Researcher: The target is a beta-lactamase hydrolase-like protein from Rhodobacterales: MQITQLDAQTYVGPQISIANLNDLKGLNVKTVVVARPEGETADQTAISEVRDAADALGITVHQIPVVPGNIADADVRAFRAIASEATHPVFACCRSGMRATSLWALSAAEQGQSPDEILRMAKAAGFDLTPLLARLSVNAA

The starting binder is a nanobody: EVQLVESGGGLVQTGDSLRLSCAASGSIPYINEMAWFRQAPGKQRELVARVFSSGSTDYADFAKVRFTISRDTAKQTVYLQMSSLRPEDTAVYYCAVESFFADYWGQGTQVTVSS

Backbone model:
Amino acid sequence: MQITQLDAQTYVGPQISIANLNDLKGLNVKTVVVARPEGETADQTAISEVRDAADALGITVHQIPVVPGNIADADVRAFRAIASEATHPVFACCRSGMRATSLWALSAAEQGQSPDEILRMAKAAGFDLTPLLARLSVNAA
Amino acid sequence: EVQLVESGGGLVQTGDSLRLSCAASGSIPYINEMAWFRQAPGKQRELVARVFSSGSTDYADFAKVRFTISRDTAKQTVYLQMSSLRPEDTAVYYCAVESFFADYWGQGTQVTVSS
């Protein structure tokens, strides 16, 4: 499993498995966001199983069920609320990490970070978020 | 409407090799993941292997030694090289692609391994 750091407070990656939770503990992650609906693929670990195993490690699990191609403003607000209350790094995941990275990107733009820098940081993590550029830039409207 | 088309399945004997291919019928922009899943009769569909846009791969335990996923990014094509095939590998193999905008699934190709 590829865990990629976007900034000091945020890691992203593909769907977490039970086996990967110890890796997150080693990174001081205490908050996990599962940014996809339940049951999207057959190999997807059920969120109840993730929560049960994470609880034993002191890791809190949230779900923001982002549908591919449709990242709602409410999803971004939910992510920002979770991240703002976290005292340790957050790991956000979905199928590939793209939706998780998009939530981070849109939250960063709302906090005033430059769209160009956001796209550069996402690209360094392996994600081309060019489709979000107009939305990242909306602050001028 | 873009479709994924699998090919390369068939009937083989235990110990044989097969190479599966999956190609998109048109352009899929912003691909994040390409993957193979399989479903044996009476069983749930399961992951075989995936490759991310970064080039990183992930394999099911049963596939780690005997199967290799690869891709041709320019052709939007993903491959599965299967070696040392066993009767328990008999299944319909499905191609899957995740893009920024949508998920895509192929219709599947049958692989049958006789003893």

How does it sit?

Modeller: All structures and swap effects here are computed predictions, not measurements. Numbering runs sequentially along each chain, not by an antibody scheme. Binder E33 and D103 form salt bridges with target R95, and binder E98 with target R99. Binder Y30, N32, F100 and F101 cover a patch around target M98 and P131, while the framework rests against the target's T41–D43 loop.

Researcher: What about S56→L, E98→Y and D103→N in the binder?

Modeller: S56 grazes target Q2. Besides the salt bridges of E98 and D103, E98 hydrogen-bonds to target S96. Predicted affinity decreases sharply, and no reliable pose emerges. Removing two acids facing arginines is the likely cause.

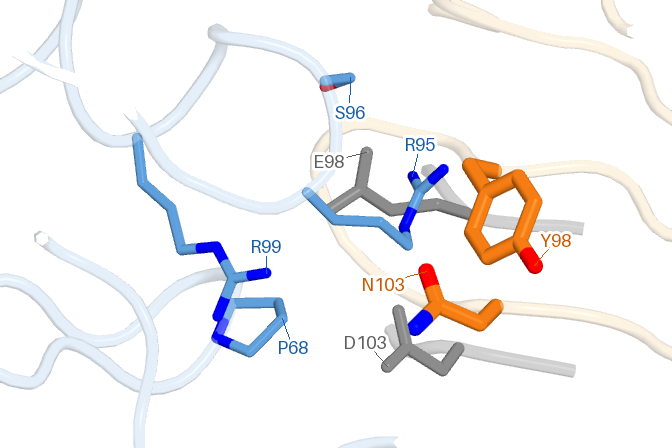
E98→Y and D103→N near target R95 and R99, with old side chains gray, new ones orange and target residues blue. Here and below, any dashes link polar atoms that lie close in one sampled model; only those that persist from model to model count as bonds in the text.

Researcher: And E33→Q, E98→M and F100→W?

Modeller: The glutamates pair with the target arginines. F100 packs against target M98, P131 and L132, and bonds backbone to backbone with G69. This candidate is expected to be a far weaker binder, with no dependable placement. Neither glutamine nor methionine can sustain a salt bridge.

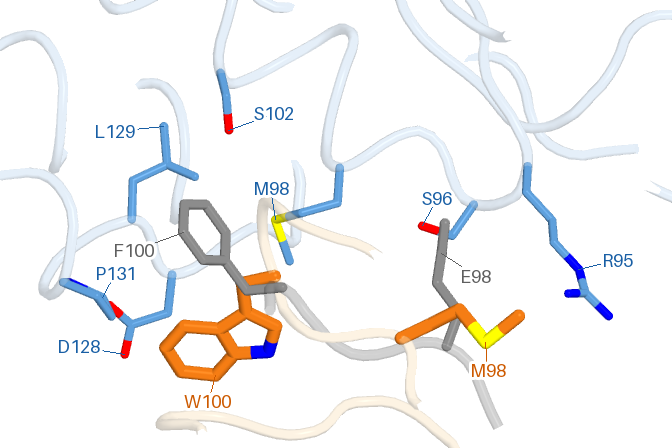
F100→W and E98→M beside target R95, M98 and P131.

Researcher: N32→L with D103→H?

Modeller: N32 leans on target M98, and D103 pairs with target R95, though near the like-charged E40. The modelled interaction gets much weaker and the pose is uncertain. The salt bridge may matter more than that repulsion.

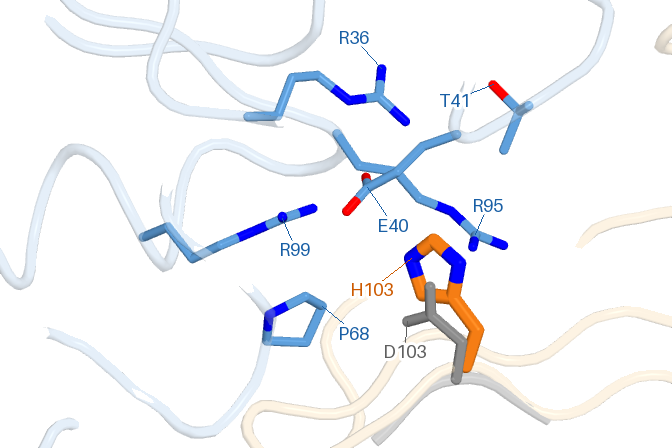
D103→H, overlaid on the earlier pose, near target E40 and R95.

Researcher: Suppose we combine N32→Y and E33→I.

Modeller: N32 touches target M98, while E33 both packs and pairs with target R95. The combination is predicted to impair binding. Y32 adds packing on target F127 and a hydrogen bond to the D128 backbone. I33 lies against target R95 and S96 but has no charge, which probably outweighs those gains.

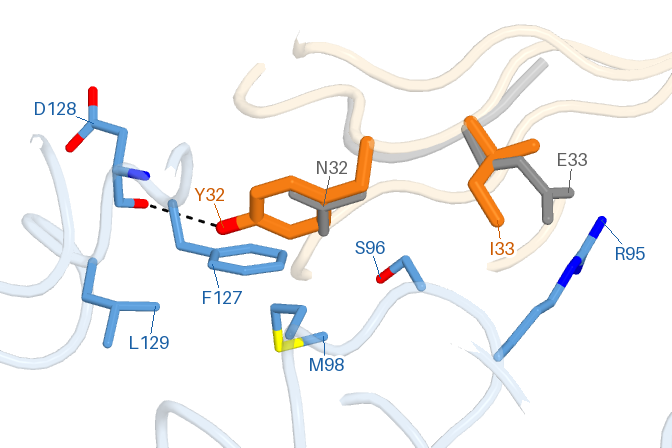
N32→Y and E33→I among target R95, M98, F127 and D128.

Researcher: How about S56→T, E98→I and F100→H?

Modeller: S56 brushes target Q2, E98 engages target R95, S96 and R99, and F100 covers the hydrophobic patch. Predicted affinity decreases steeply, leaving no trustworthy pose. Plausibly the chemistry is backwards: a nonpolar group facing arginines and a polar ring facing nonpolar residues.

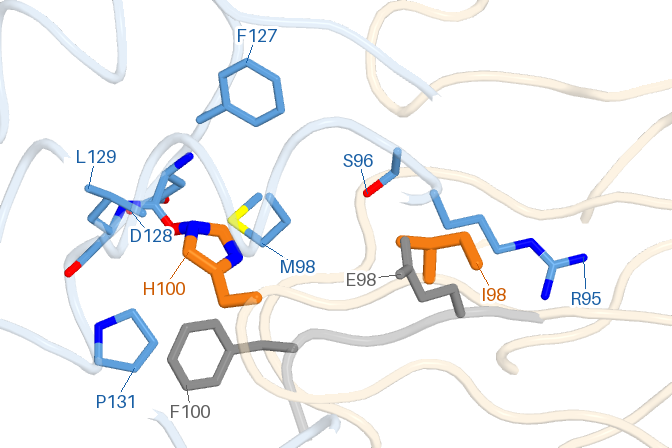
F100→H and E98→I near target R95, M98 and P131.

Researcher: What do Y30→A and E33→A do?

Modeller: Y30 lies across target D128, T130 and P131, and E33 pairs with target R95. These swaps are predicted to impair binding severely, and the nanobody finds no clear position. Alanine presumably supplies too little surface and no charge.

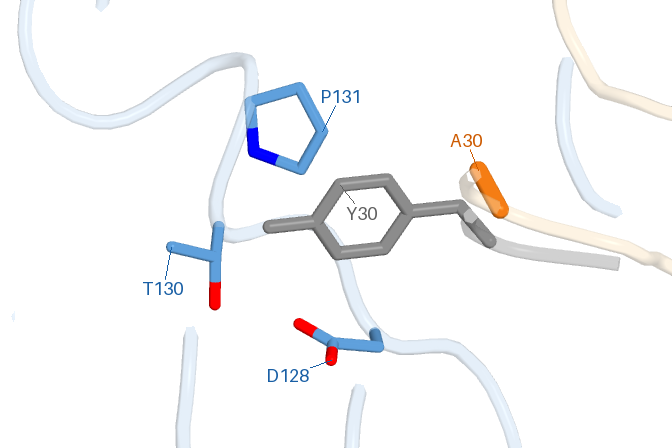
Y30→A, overlaid on the earlier pose, by target D128, T130 and P131.

Researcher: Y30→K and F101→W?

Modeller: Both original rings touch target P131. The modelled interaction gets far weaker. Yet K30 forms a salt bridge with target D128 and a hydrogen bond to T130, and W101 still meets P131. Elsewhere, binder E33, F37 and L47 lose packing while W105 gains some, suggesting a shift that costs more than the new bonds repay.

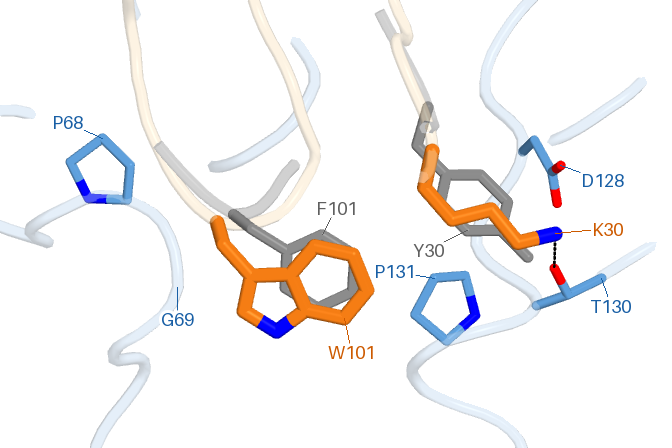
Y30→K and F101→W around target D128, T130 and P131.

Researcher: Take Y30→H, N32→L and E33→K.

Modeller: These CDR1 residues contact target P131, M98 and R95, respectively. A much weaker binder is expected, with no settled pose. Lysine would put a positive charge beside target R95, a likely source of repulsion.

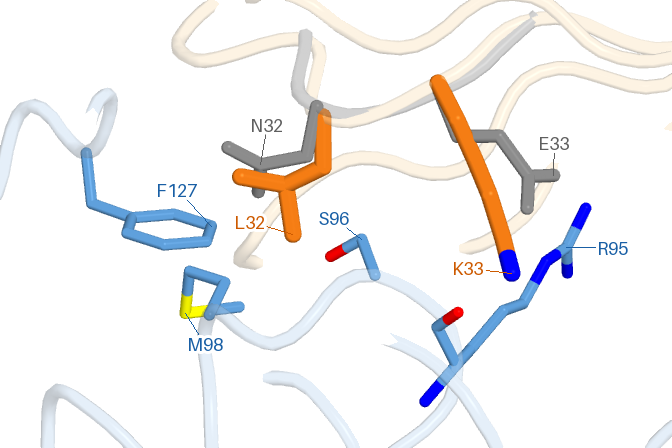
N32→L and E33→K, overlaid on the earlier pose, near target R95 and M98.

Researcher: What happens with R50→T, S99→F and F100→R?

Modeller: R50 pairs with target D43 but sits near R95. S99 skims target M98, where F100 packs. Predicted affinity decreases greatly, and the placement is unreliable. Losing a salt bridge and bringing charge to a hydrophobic patch could both contribute.

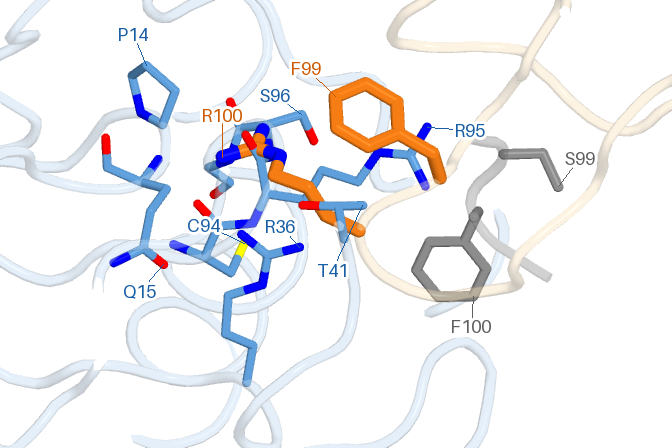
F100→R and S99→F, overlaid on the earlier pose, with target R95 and S96.

Researcher: And S99→M, F100→L and D103→E?

Modeller: S99 and F100 border target M98, and D103 pairs with target R95. The set is predicted to impair binding heavily, with no convincing pose. Charge and hydrophobicity are retained, so side-chain shape and length may matter too.

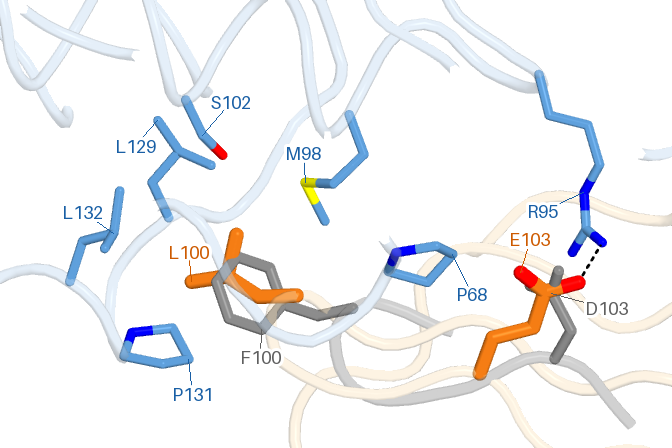
F100→L and D103→E near target R95, M98 and L132.

Researcher: Consider N32→D, F52→L and A96→P.

Modeller: N32 touches target M98, F52 rests on target P14 and S96, and A96 just reaches target R95. The modelled interaction gets considerably weaker. D32 gains a hydrogen bond to target S96, while binder E98 loses its own and gains a salt bridge with target R95. L52 misses target P14, and P96 makes no lasting contact. Reduced packing or a backbone distorted by proline could be responsible.

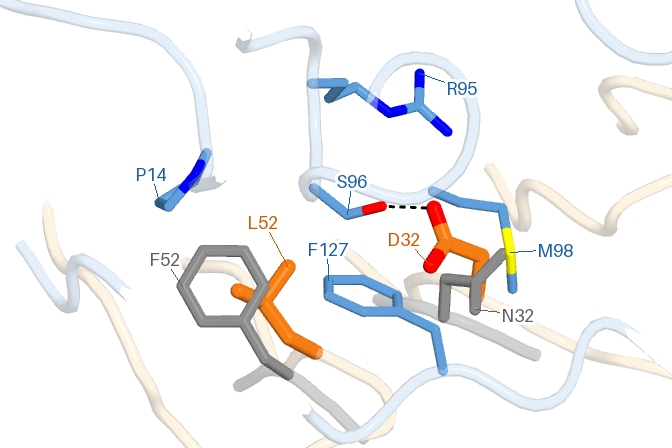
N32→D and F52→L beside target P14, S96 and M98.

Researcher: What about S53→T and A96→S?

Modeller: S53 hydrogen-bonds to the backbone of target G126, and A96 hardly meets target R95. Predicted affinity increases, so this candidate becomes the current lead. T53 has no stable contact, but binder S96 hydrogen-bonds to target R95, and binder F37 gains packing on target A42. Giving the arginine another polar partner probably helps, though neither swap is seen alone.

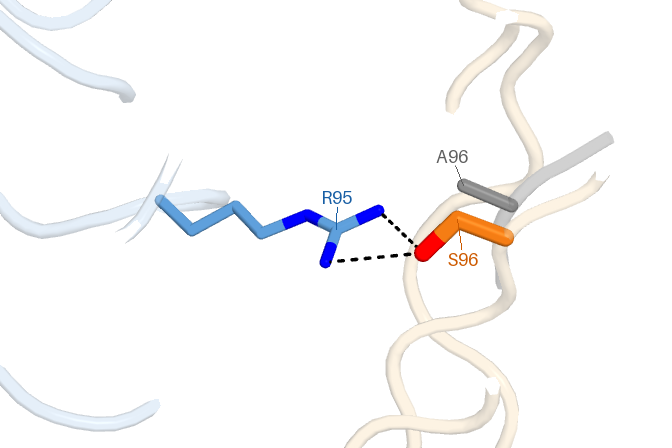
A96→S next to target R95.

Researcher: From that lead, S96→G and F100→I?

Modeller: Binder S96 bonds to target R95, and F100 spans target M98, P131 and L132. This is expected to be a much weaker binder than the current lead. G96 loses the hydrogen bond. I100 makes a backbone bond with target G69 but no longer reaches L132. Both losses may count.

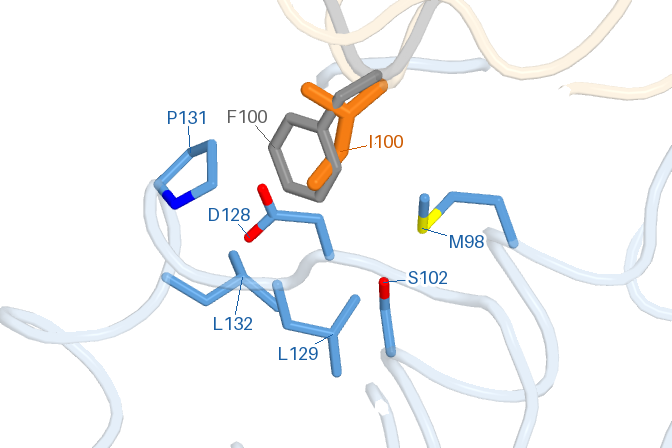
F100→I against target M98, P131 and L132.

Researcher: How do Y30→H, N32→Y and V97→Q fare?

Modeller: Y30 covers target D128, T130 and P131, N32 touches target M98, and V97 grazes target R95. Together they are predicted to improve binding and join the current lead. H30 keeps only target P131, and Q97 stays marginal. Y32 again packs on target M98 and F127 and bonds to the D128 backbone, this time with binder E33 intact. Tyrosine's ring and hydroxyl plausibly drive the gain, although the swaps come together.

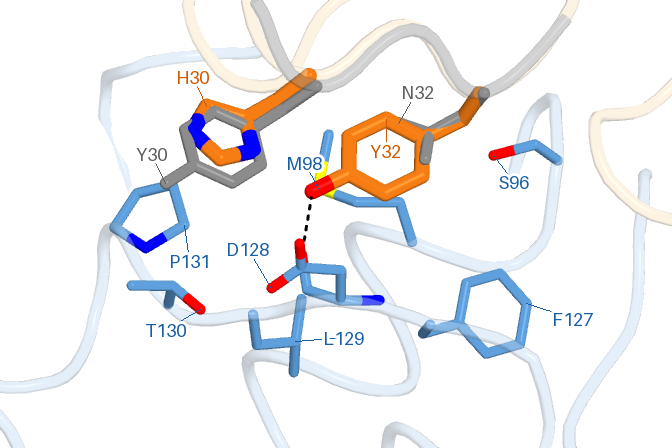
N32→Y and Y30→H near target M98, F127, D128 and P131.

Researcher: And E98→F with F101→H?

Modeller: E98 bonds to target S96 and R99, and F101 rests on target P131. Against the current lead, the modelled interaction gets far weaker, with no credible pose. The missing acid is again a likely cause.

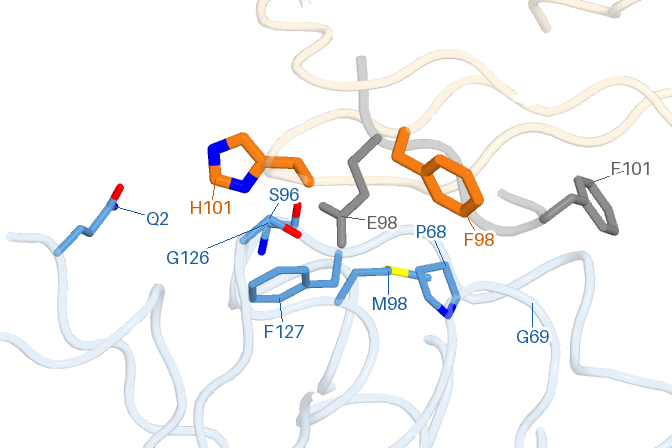
E98→F and F101→H with target P68, G69, S96 and M98.

Researcher: Which design comes out best?

Modeller: The one carrying Y30→H, N32→Y, S53→T, A96→S and V97→Q, which has a confidently modelled interface and is expected to be a far stronger binder than the start: EVQLVESGGGLVQTGDSLRLSCAASGSIPHIYEMAWFRQAPGKQRELVARVFTSGSTDYADFAKVRFTISRDTAKQTVYLQMSSLRPEDTAVYYCSQESFFADYWGQGTQVTVSS

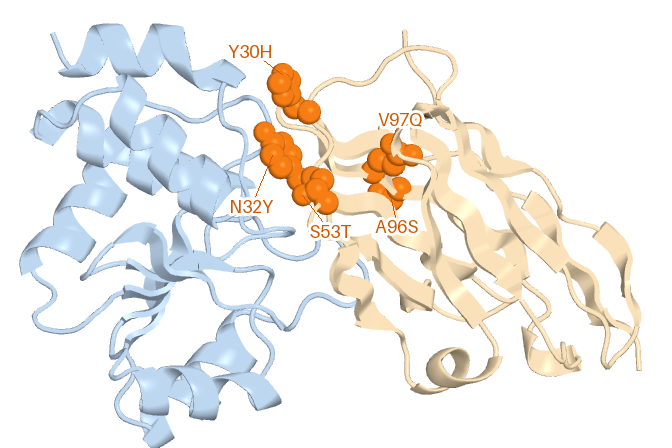
The final complex, with the target pale blue, the binder pale orange and changed side chains as orange spheres.

Researcher: So what does this target want?

Modeller: The predictions favor acids at binder positions 33, 98 and 103, facing target R95 and R99, with serine at 96 as an extra partner for R95. They favor aromatic cover around target M98, F127, P131 and L132, from binder Y32, F100 and F101, while histidine is tolerated at 30. Binder F52 on target P14, binder R50 paired with target D43, and the framework packing complete the interface. They disfavor neutralizing or reversing those acids, replacing F100, or gaining one bond at the expense of wider packing. Since every candidate combines swaps, each single-position preference remains an inference.